Scientist: The site on the ribosome maturation factor RimM from Candidatus Izimaplasma mixes greasy side chains with charges and exposed backbone. How does a 73-residue minibinder cover the former while satisfying the latter?

The target sequence is MELITIGVITNTHGLKGTLKVKSFTDFKNERYKKGNTLYIAFKDELIPVTVTKFRSVKTIEHIDFDEFTNINQVEKYKGSDLRINADQKHDLPEDEFYFDELVGMEVYTNELIGKVQSVREVPQGELLEVDTGHKKKALIPFNKHFIKEVNKQENRITLLEWEGLI

The starting binder is MKINHEFEDEKGRYWEVDIDFDKKKAEIFVDGEPLEVFPFDADNLKEIEKVLFYLANVIGEKEVKKIIEKMLQ

A model of the two together, with the target as the first chain:
Amino acid sequence: MELITIGVITNTHGLKGTLKVKSFTDFKNERYKKGNTLYIAFKDELIPVTVTKFRSVKTIEHIDFDEFTNINQVEKYKGSDLRINADQKHDLPEDEFYFDELVGMEVYTNELIGKVQSVREVPQGELLEVDTGHKKKALIPFNKHFIKEVNKQENRITLLEWEGLI
Amino acid sequence: MKINHEFEDEKGRYWEVDIDFDKKKAEIFVDGEPLEVFPFDADNLKEIEKVLFYLANVIGEKEVKKIIEKMLQ
């Protein structure tokens, strides 16, 4: 089982087993979403934990896990790495990558409509903010319902829903 | 008909969705700032469904379900 480190547990929060995590990933909504299985690397053991809730407070994530109900269960994990199975990919249009790699890519339907200027976090995931040459940006959900293909070699994102959406 | 829906997400962001069937537009605000404004043909069921589908992919199905409930009153 191949694991990647996505953060470090810096402290506890409150009395019910919430952990403060300094995140190393740009994919926080994906990595820490409710139901994900993560692993605490403690000594020579990997402790599986299931996310029930997470919340960003400035630069620190506050994460609750199904397995913990009391601070006494989690104080020992201060300083431990938080890891995820590298095979736990979501249904995205392509392999996992950093969203900053999308900035500057050209966005197409049947024709070029613009370039990705930034990626915005929303409750359901991420939106591509596409500069179309107009004052108003196009806001495209980055998921399998809206994205047909991401081709890094051609610097191109092709939209799935050209004729049937919005 | 006009629908207004406001909620706070799990990260403390405050959302407002305004759907105006008379002016045939939908607007989304985050923390008081406009995020998206899109026109739609309010007499076309497919376009209404597209607006709701788009919203579901931004704010989630739970909040869209509440909007639909307001539309059906």
């Amino acid at each position: 089982m191949e694991l990647i480190t996505i953060g470090v547990i810096t402290n506890t929060h409150g009395l019910k087993g919430t952990l403060k995590v300094k995140s190393f990933t740009d994919f926080k909504n994906e990595r820490y979403k409710k139901g994900n299985t993560l692993y605490i690397a403690f000594k020579d053991e990997l402790i599986p934990v299931t996310v029930t809730k997470f919340r960003s407070v400035k630069t620190i994530e506050h994460i609750d896990f199904d397995e913990f109900t009391n601070i006494n269960q989690v104080e020992k994990y201060k300083g431990s790495d938080l890891r995820i199975n590298a095979d736990q990919k979501h249904d995205l249009p392509e392999d996992e990558f950093y969203f900053d790699e999308l900035v500057g890519m050209e966005v197409y339907t049947n024709e070029l409509i613009g370039k990705v200027q930034s990626v915005r976090e929303v409750p359901q995931g991420e939106l591509l903010e596409v500069d179309t040459g107009h004052k108003k940006k196009a806001l495209i959900p980055f998921n399998k319902h809206f994205i047909k293909e991401v081709n890094k070699q051609e610097n191109r994102i092709t939209l799935l829903e050209w004729e049937g959406l919005i | 008909m006009k629908i207004n829906h406001e909620f706070e997400d799990e990260k403390g962001r405050y959302w407002e969705v305004d759907i105006d069937f008379d002016k045939k537009k939908a607007e989304i605000f985050v923390d008081g700032e406009p995020l998206e404004v899109f026109p739609f043909d309010a007499d076309n069921l497919k376009e209404i469904e597209k607006v709701l589908f788009y919203l579901a992919n931004v704010i989630g199905e739970k909040e869209v379900k509440k909007i639909i409930e307001k539309m059906l009153q």

Colleague: It sets strands and a helix against the target's V122, L139, P141 and F146, with salt bridges nearby. All structures and binding effects here are model predictions, and experiments might show otherwise.

Scientist: Take the binder edits L35->V, V58->L and I59->F. L35 rests on target R120 and L139, V58 meets V122 and hydrogen-bonds to Q124 through the backbone, and I59 grazes P123 and Q124.

Colleague: Computed binding goes down sharply, and no reliable pose emerges. Larger residues at 58 and 59 may crowd the target loop, but no edit is isolated.

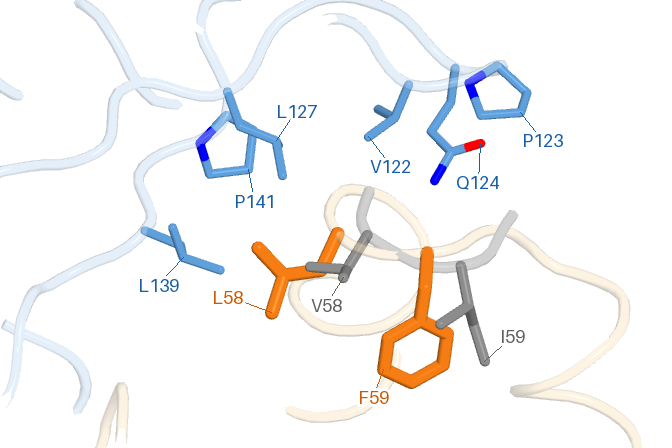
V58->L and I59->F near target V122, P123 and Q124, with old side chains gray, new ones orange and target residues blue. Each close-up shows one of several predicted models, with close polar atoms joined by dashes; the text goes by what most predictions agree on, which may be fewer bonds.

Scientist: What about F53->Y, N57->Q and G60->S? F53 lies against target H145 and F146, N57 covers P141 and F146 while hydrogen-bonding to N143, and G60 brushes Q124.

Colleague: Predicted binding is reduced. Y53 adds a hydrogen bond to target H145 and reaches W162, while Q57 keeps the old partners and adds H145. These contacts don't explain the loss.

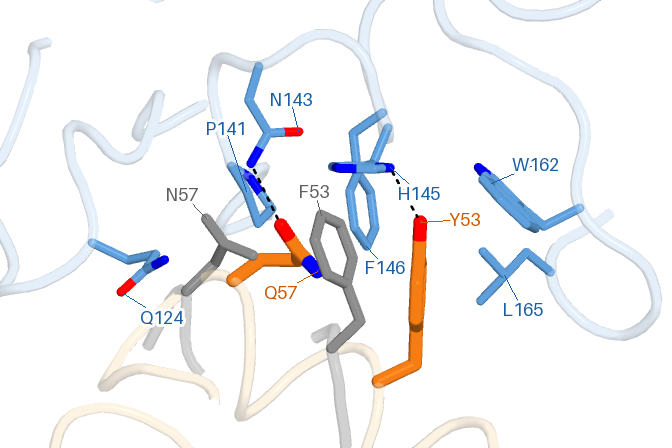
N57->Q and F53->Y by target N143, H145, F146 and W162.

Scientist: And N57->L alone, replacing the amide that bonds to target N143?

Colleague: That is predicted to be severely damaging, leaving no dependable pose. Leucine is similar in size but cannot make that hydrogen bond, so polarity probably matters here.

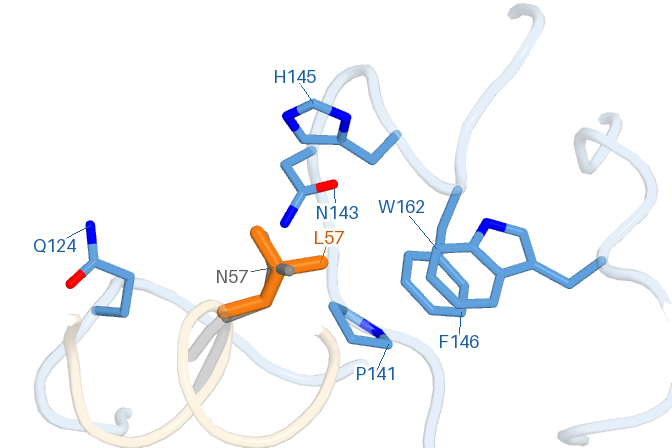
N57->L near target P141, N143 and F146.

Scientist: Next come E36->S, G60->I and E61->H. E36 forms a salt bridge with target K136 and leans on L139, while the others skim Q124.

Colleague: Computed binding goes far down, and the binder has no trustworthy placement. Bulky isoleucine may strain the loop at glycine 60, though any of these edits could contribute.

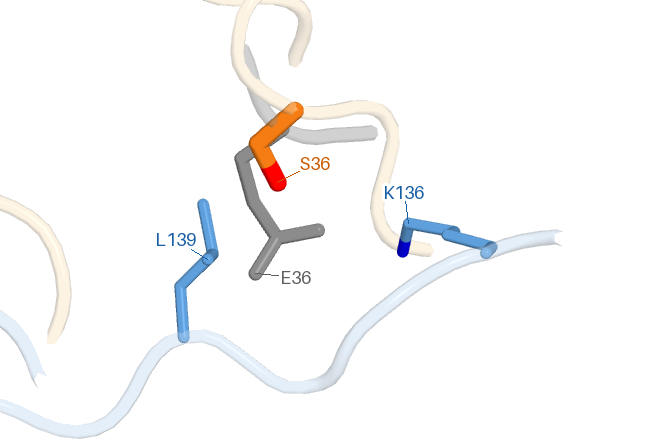
E36->S by target K136 and L139, with the mutant laid onto the earlier pose.

Scientist: Consider L35->R, Y54->W and V58->I. L35 contacts target R120 and L139, and V58 meets V122 and Q124. Y54 covers P141 and F146 and hydrogen-bonds to the L139 backbone.

Colleague: Predicted binding is greatly reduced, with no settled pose. Losing the tyrosine hydroxyl or putting arginine beside target R120 could each be costly.

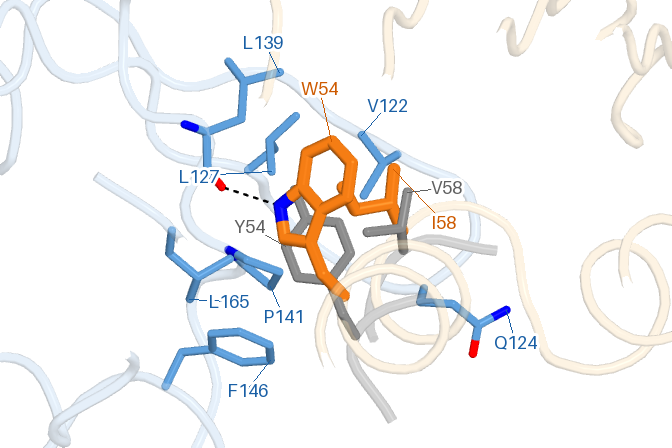
Y54->W and V58->I near target V122, L139, P141 and F146.

Scientist: How about F53->L, A56->F and G60->K? F53 sits on target H145 and F146, and the others hardly reach Q124.

Colleague: The combination is predicted to be very damaging, and no convincing complex forms. Giving up the ring at 53 or adding bulk nearby might be responsible.

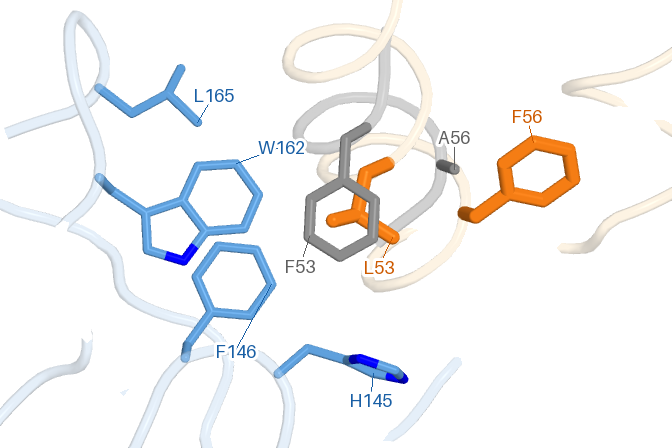
F53->L and A56->F near target H145, F146 and W162.

Scientist: Now K11->E, E36->I and A56->G. K11 and E36 form salt bridges with target E121 and K136 respectively, and A56 grazes Q124.

Colleague: Predicted binding is essentially unchanged. E11 has no lasting target contact, while I36 keeps only L139. Both salt bridges seem dispensable, perhaps because water competes for them, though opposing effects could cancel.

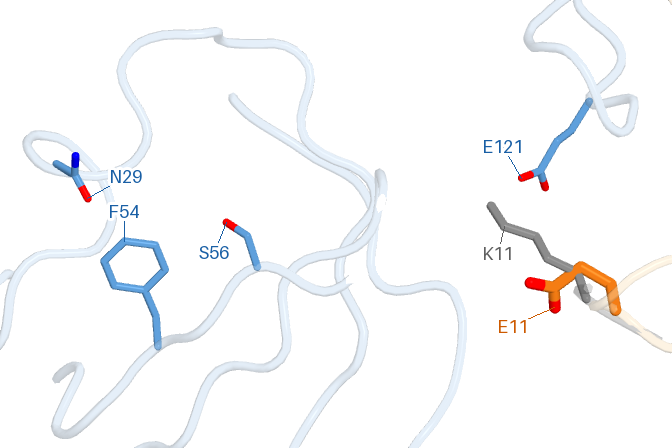
K11->E near target E121.

Scientist: What of E10->A, F53->L and V58->I? E10 brushes target F54 and R55, F53 covers H145 and F146, and V58 meets V122 and Q124.

Colleague: Computed binding goes down. I58 retains its partners and adds target L127, but A10 and L53 lose contact. The missing aromatic packing at 53 is a plausible cause.

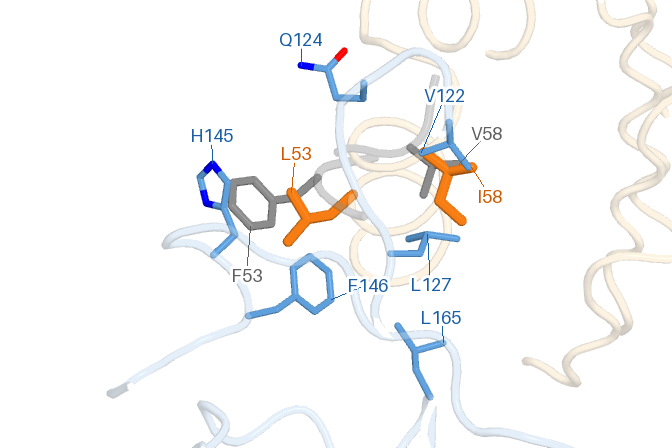
V58->I and F53->L near target V122, L127, H145 and F146.

Scientist: Suppose the only edit is E36->N, where glutamate pairs with target K136 and touches L139.

Colleague: Predicted binding is improved, and this mutant becomes the current lead. N36 keeps target L139 without the salt bridge, and binder V58 gains L127. A neutral amide may be easier to place against leucine, although neutrality alone brought no gain in the mutants with serine or isoleucine.

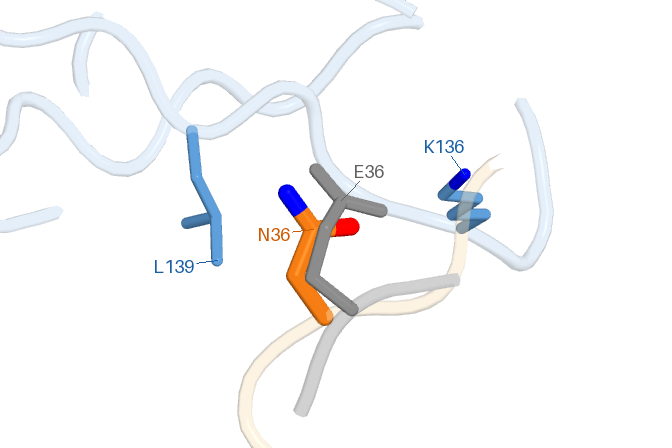
E36->N beside target K136 and L139.

Scientist: On that lead, take Y54->W, N57->K and V58->Y. Y54 and N57 share target P141 and F146 and bond to L139 and N143 respectively. V58 meets V122, Q124 and L127.

Colleague: Computed binding goes down steeply, without a credible pose. All these side chains grow, which may overfill the interface and disrupt its hydrogen bonds.

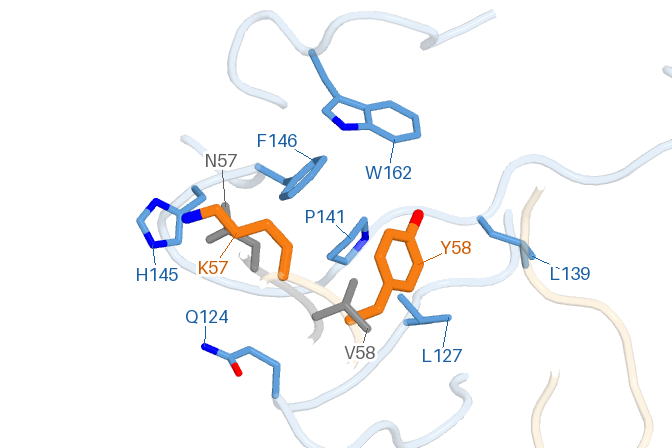
V58->Y and N57->K near target Q124, L127, P141 and F146.

Scientist: Then E10->P, V37->T and A56->E? E10 now has no regular partner, V37 makes a backbone hydrogen bond to target K136, and A56 skims Q124.

Colleague: They are predicted to be tolerated, with no real gain, so the lead stands. T37 keeps the bond, which needs no particular side chain. Binder K50 gains target L165, while V58 loses L127.

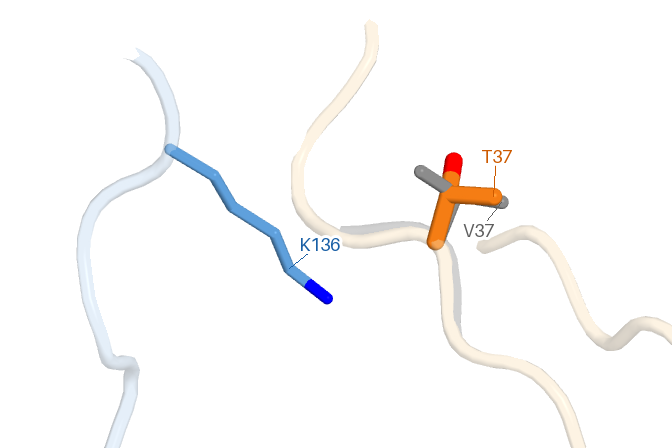
V37->T beside target K136.

Scientist: What happens with V37->R, F38->I and V58->H? V37 bonds to target K136, F38 rests on I166, and V58 contacts V122, Q124 and L127.

Colleague: Predicted binding is reduced. The backbone bonds survive, but I38 only grazes target L165, H58 loses V122, and binder K11 stops packing against E121. Poorer hydrophobic coverage may explain it.

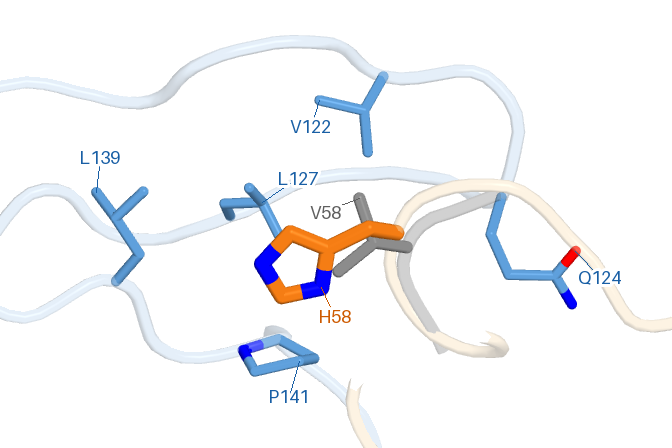
V58->H among target V122, Q124 and L127.

Scientist: And I59->V, where isoleucine just brushes target P123 and Q124?

Colleague: Computed binding stays about level, and the edit is not kept. Valine brushes the same residues, so the extra carbon probably contributes little.

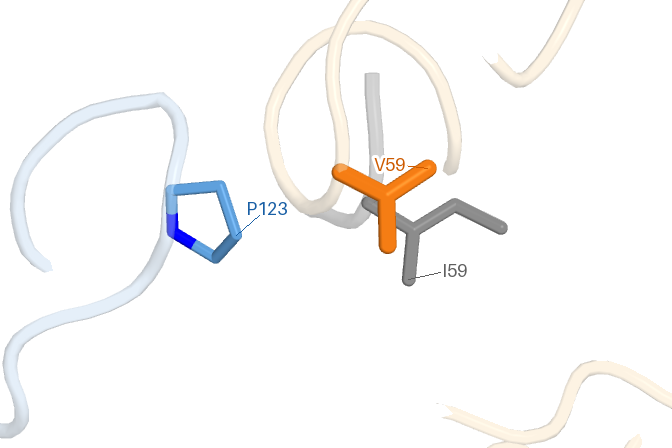
I59->V near target P123.

Scientist: Consider L35->M, N57->G and V58->M. L35 lies on target R120 and L139, N57 on P141, N143 and F146, and V58 on V122, Q124 and L127.

Colleague: This is predicted to be heavily damaging, with no reliable placement. Glycine removes the amide and can destabilize a helix, though the methionines may share the blame.

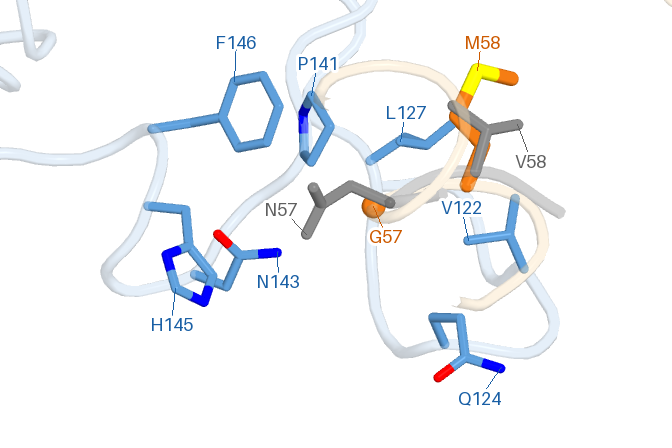
V58->M and N57->G near target V122, L127, N143 and F146.

Scientist: What about V37->L, at the backbone bond to target K136?

Colleague: Predicted binding is effectively unchanged, so the lead stays. L37 makes only glancing contact with K136, suggesting that the bond matters little.

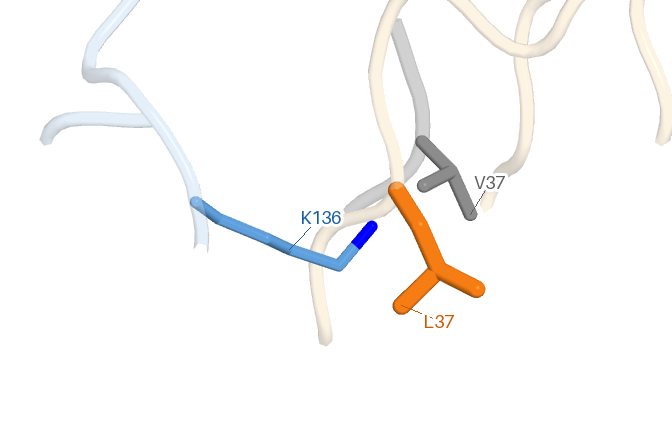
V37->L next to target K136.

Scientist: Next are V30->I, L35->A and E47->Q. V30 scarcely reaches target R120, L35 covers R120 and L139, and E47 has no steady partner.

Colleague: Computed binding goes up, making this the current lead, and the pose shifts. I30 packs against target R120, A35 keeps L139, and Q47 hydrogen-bonds to E163. Binder N57 gains a backbone bond to Q124, and binder R13 moves against R120 despite their like charges. Binder D9, K11 and W15 lose packing on P123, E121 and V122 respectively. Alanine may make room for the shift, but the credit belongs to the set.

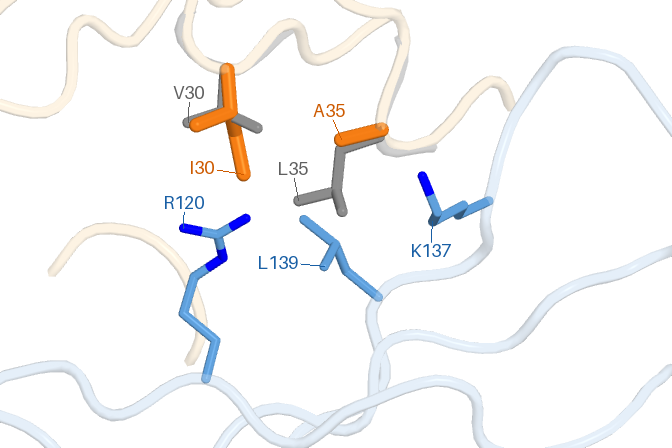
L35->A and V30->I by target R120 and L139, with the old binder laid onto the new pose.

Scientist: From there, take R13->K, A26->V and V37->T. R13 presses against target R120 and bonds to the E121 backbone, A26 has no lasting target contact, and V37 grazes K136.

Colleague: Together they are predicted to be advantageous, and all are kept. K13 only skims target R120, V26 stays clear, and T37 brushes K137. Binder K11 gains a bond to the E121 backbone, and N36 meets A138. Eased repulsion near R120 is plausible, though unproven.

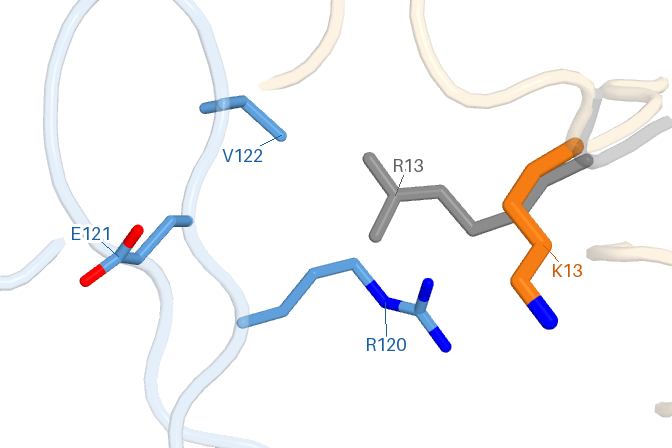
R13->K near target R120, E121 and V122.

Scientist: Which design is best overall?

Colleague: That latest mutant, with a confidently modelled interface and predicted binding greatly improved over the start. It carries R13->K, A26->V, V30->I, L35->A, E36->N, V37->T and E47->Q.

Its sequence is MKINHEFEDEKGKYWEVDIDFDKKKVEIFIDGEPANTFPFDADNLKQIEKVLFYLANVIGEKEVKKIIEKMLQ

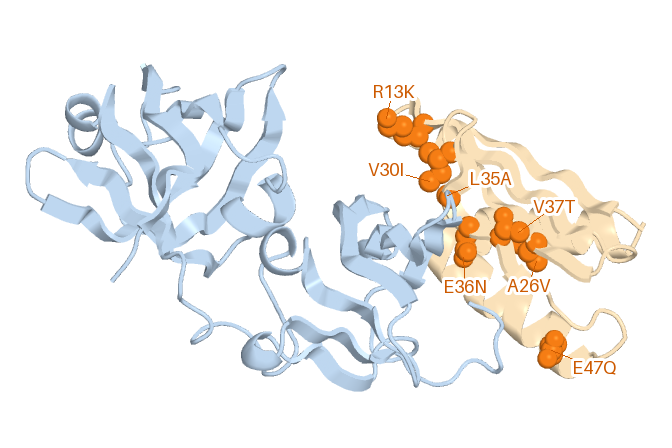
The final complex, with the target pale blue, the binder pale orange and side chains that differ from the start as orange spheres.

Scientist: So what does this target want from a binder?

Colleague: The predictions favor an unchanged helix face. Binder F53 spreads its ring over target H145, F146 and W162. Y54 and N57 cover P141 and F146 while hydrogen-bonding to the L139 backbone and N143 respectively. Compact V58 fits against L127, L139 and P141 and bonds to Q124 through the backbone. Every mutant altering these positions fares worse in the models, though only N57 is changed alone.

Around that core, the predictions favor hydrophobic binder residues, with W15 and I30 on target R120 and F38 on L165, plus neutral N36 and, within its set of edits, small A35. Binder K11 and K50 pair with target E121 and E163, although the K11 bridge appears optional in the starting design. The models argue against removing the amide at 57 and, less certainly, against losing the ring at 53, enlarging 54 or 58, or crowding positive charge against target R120.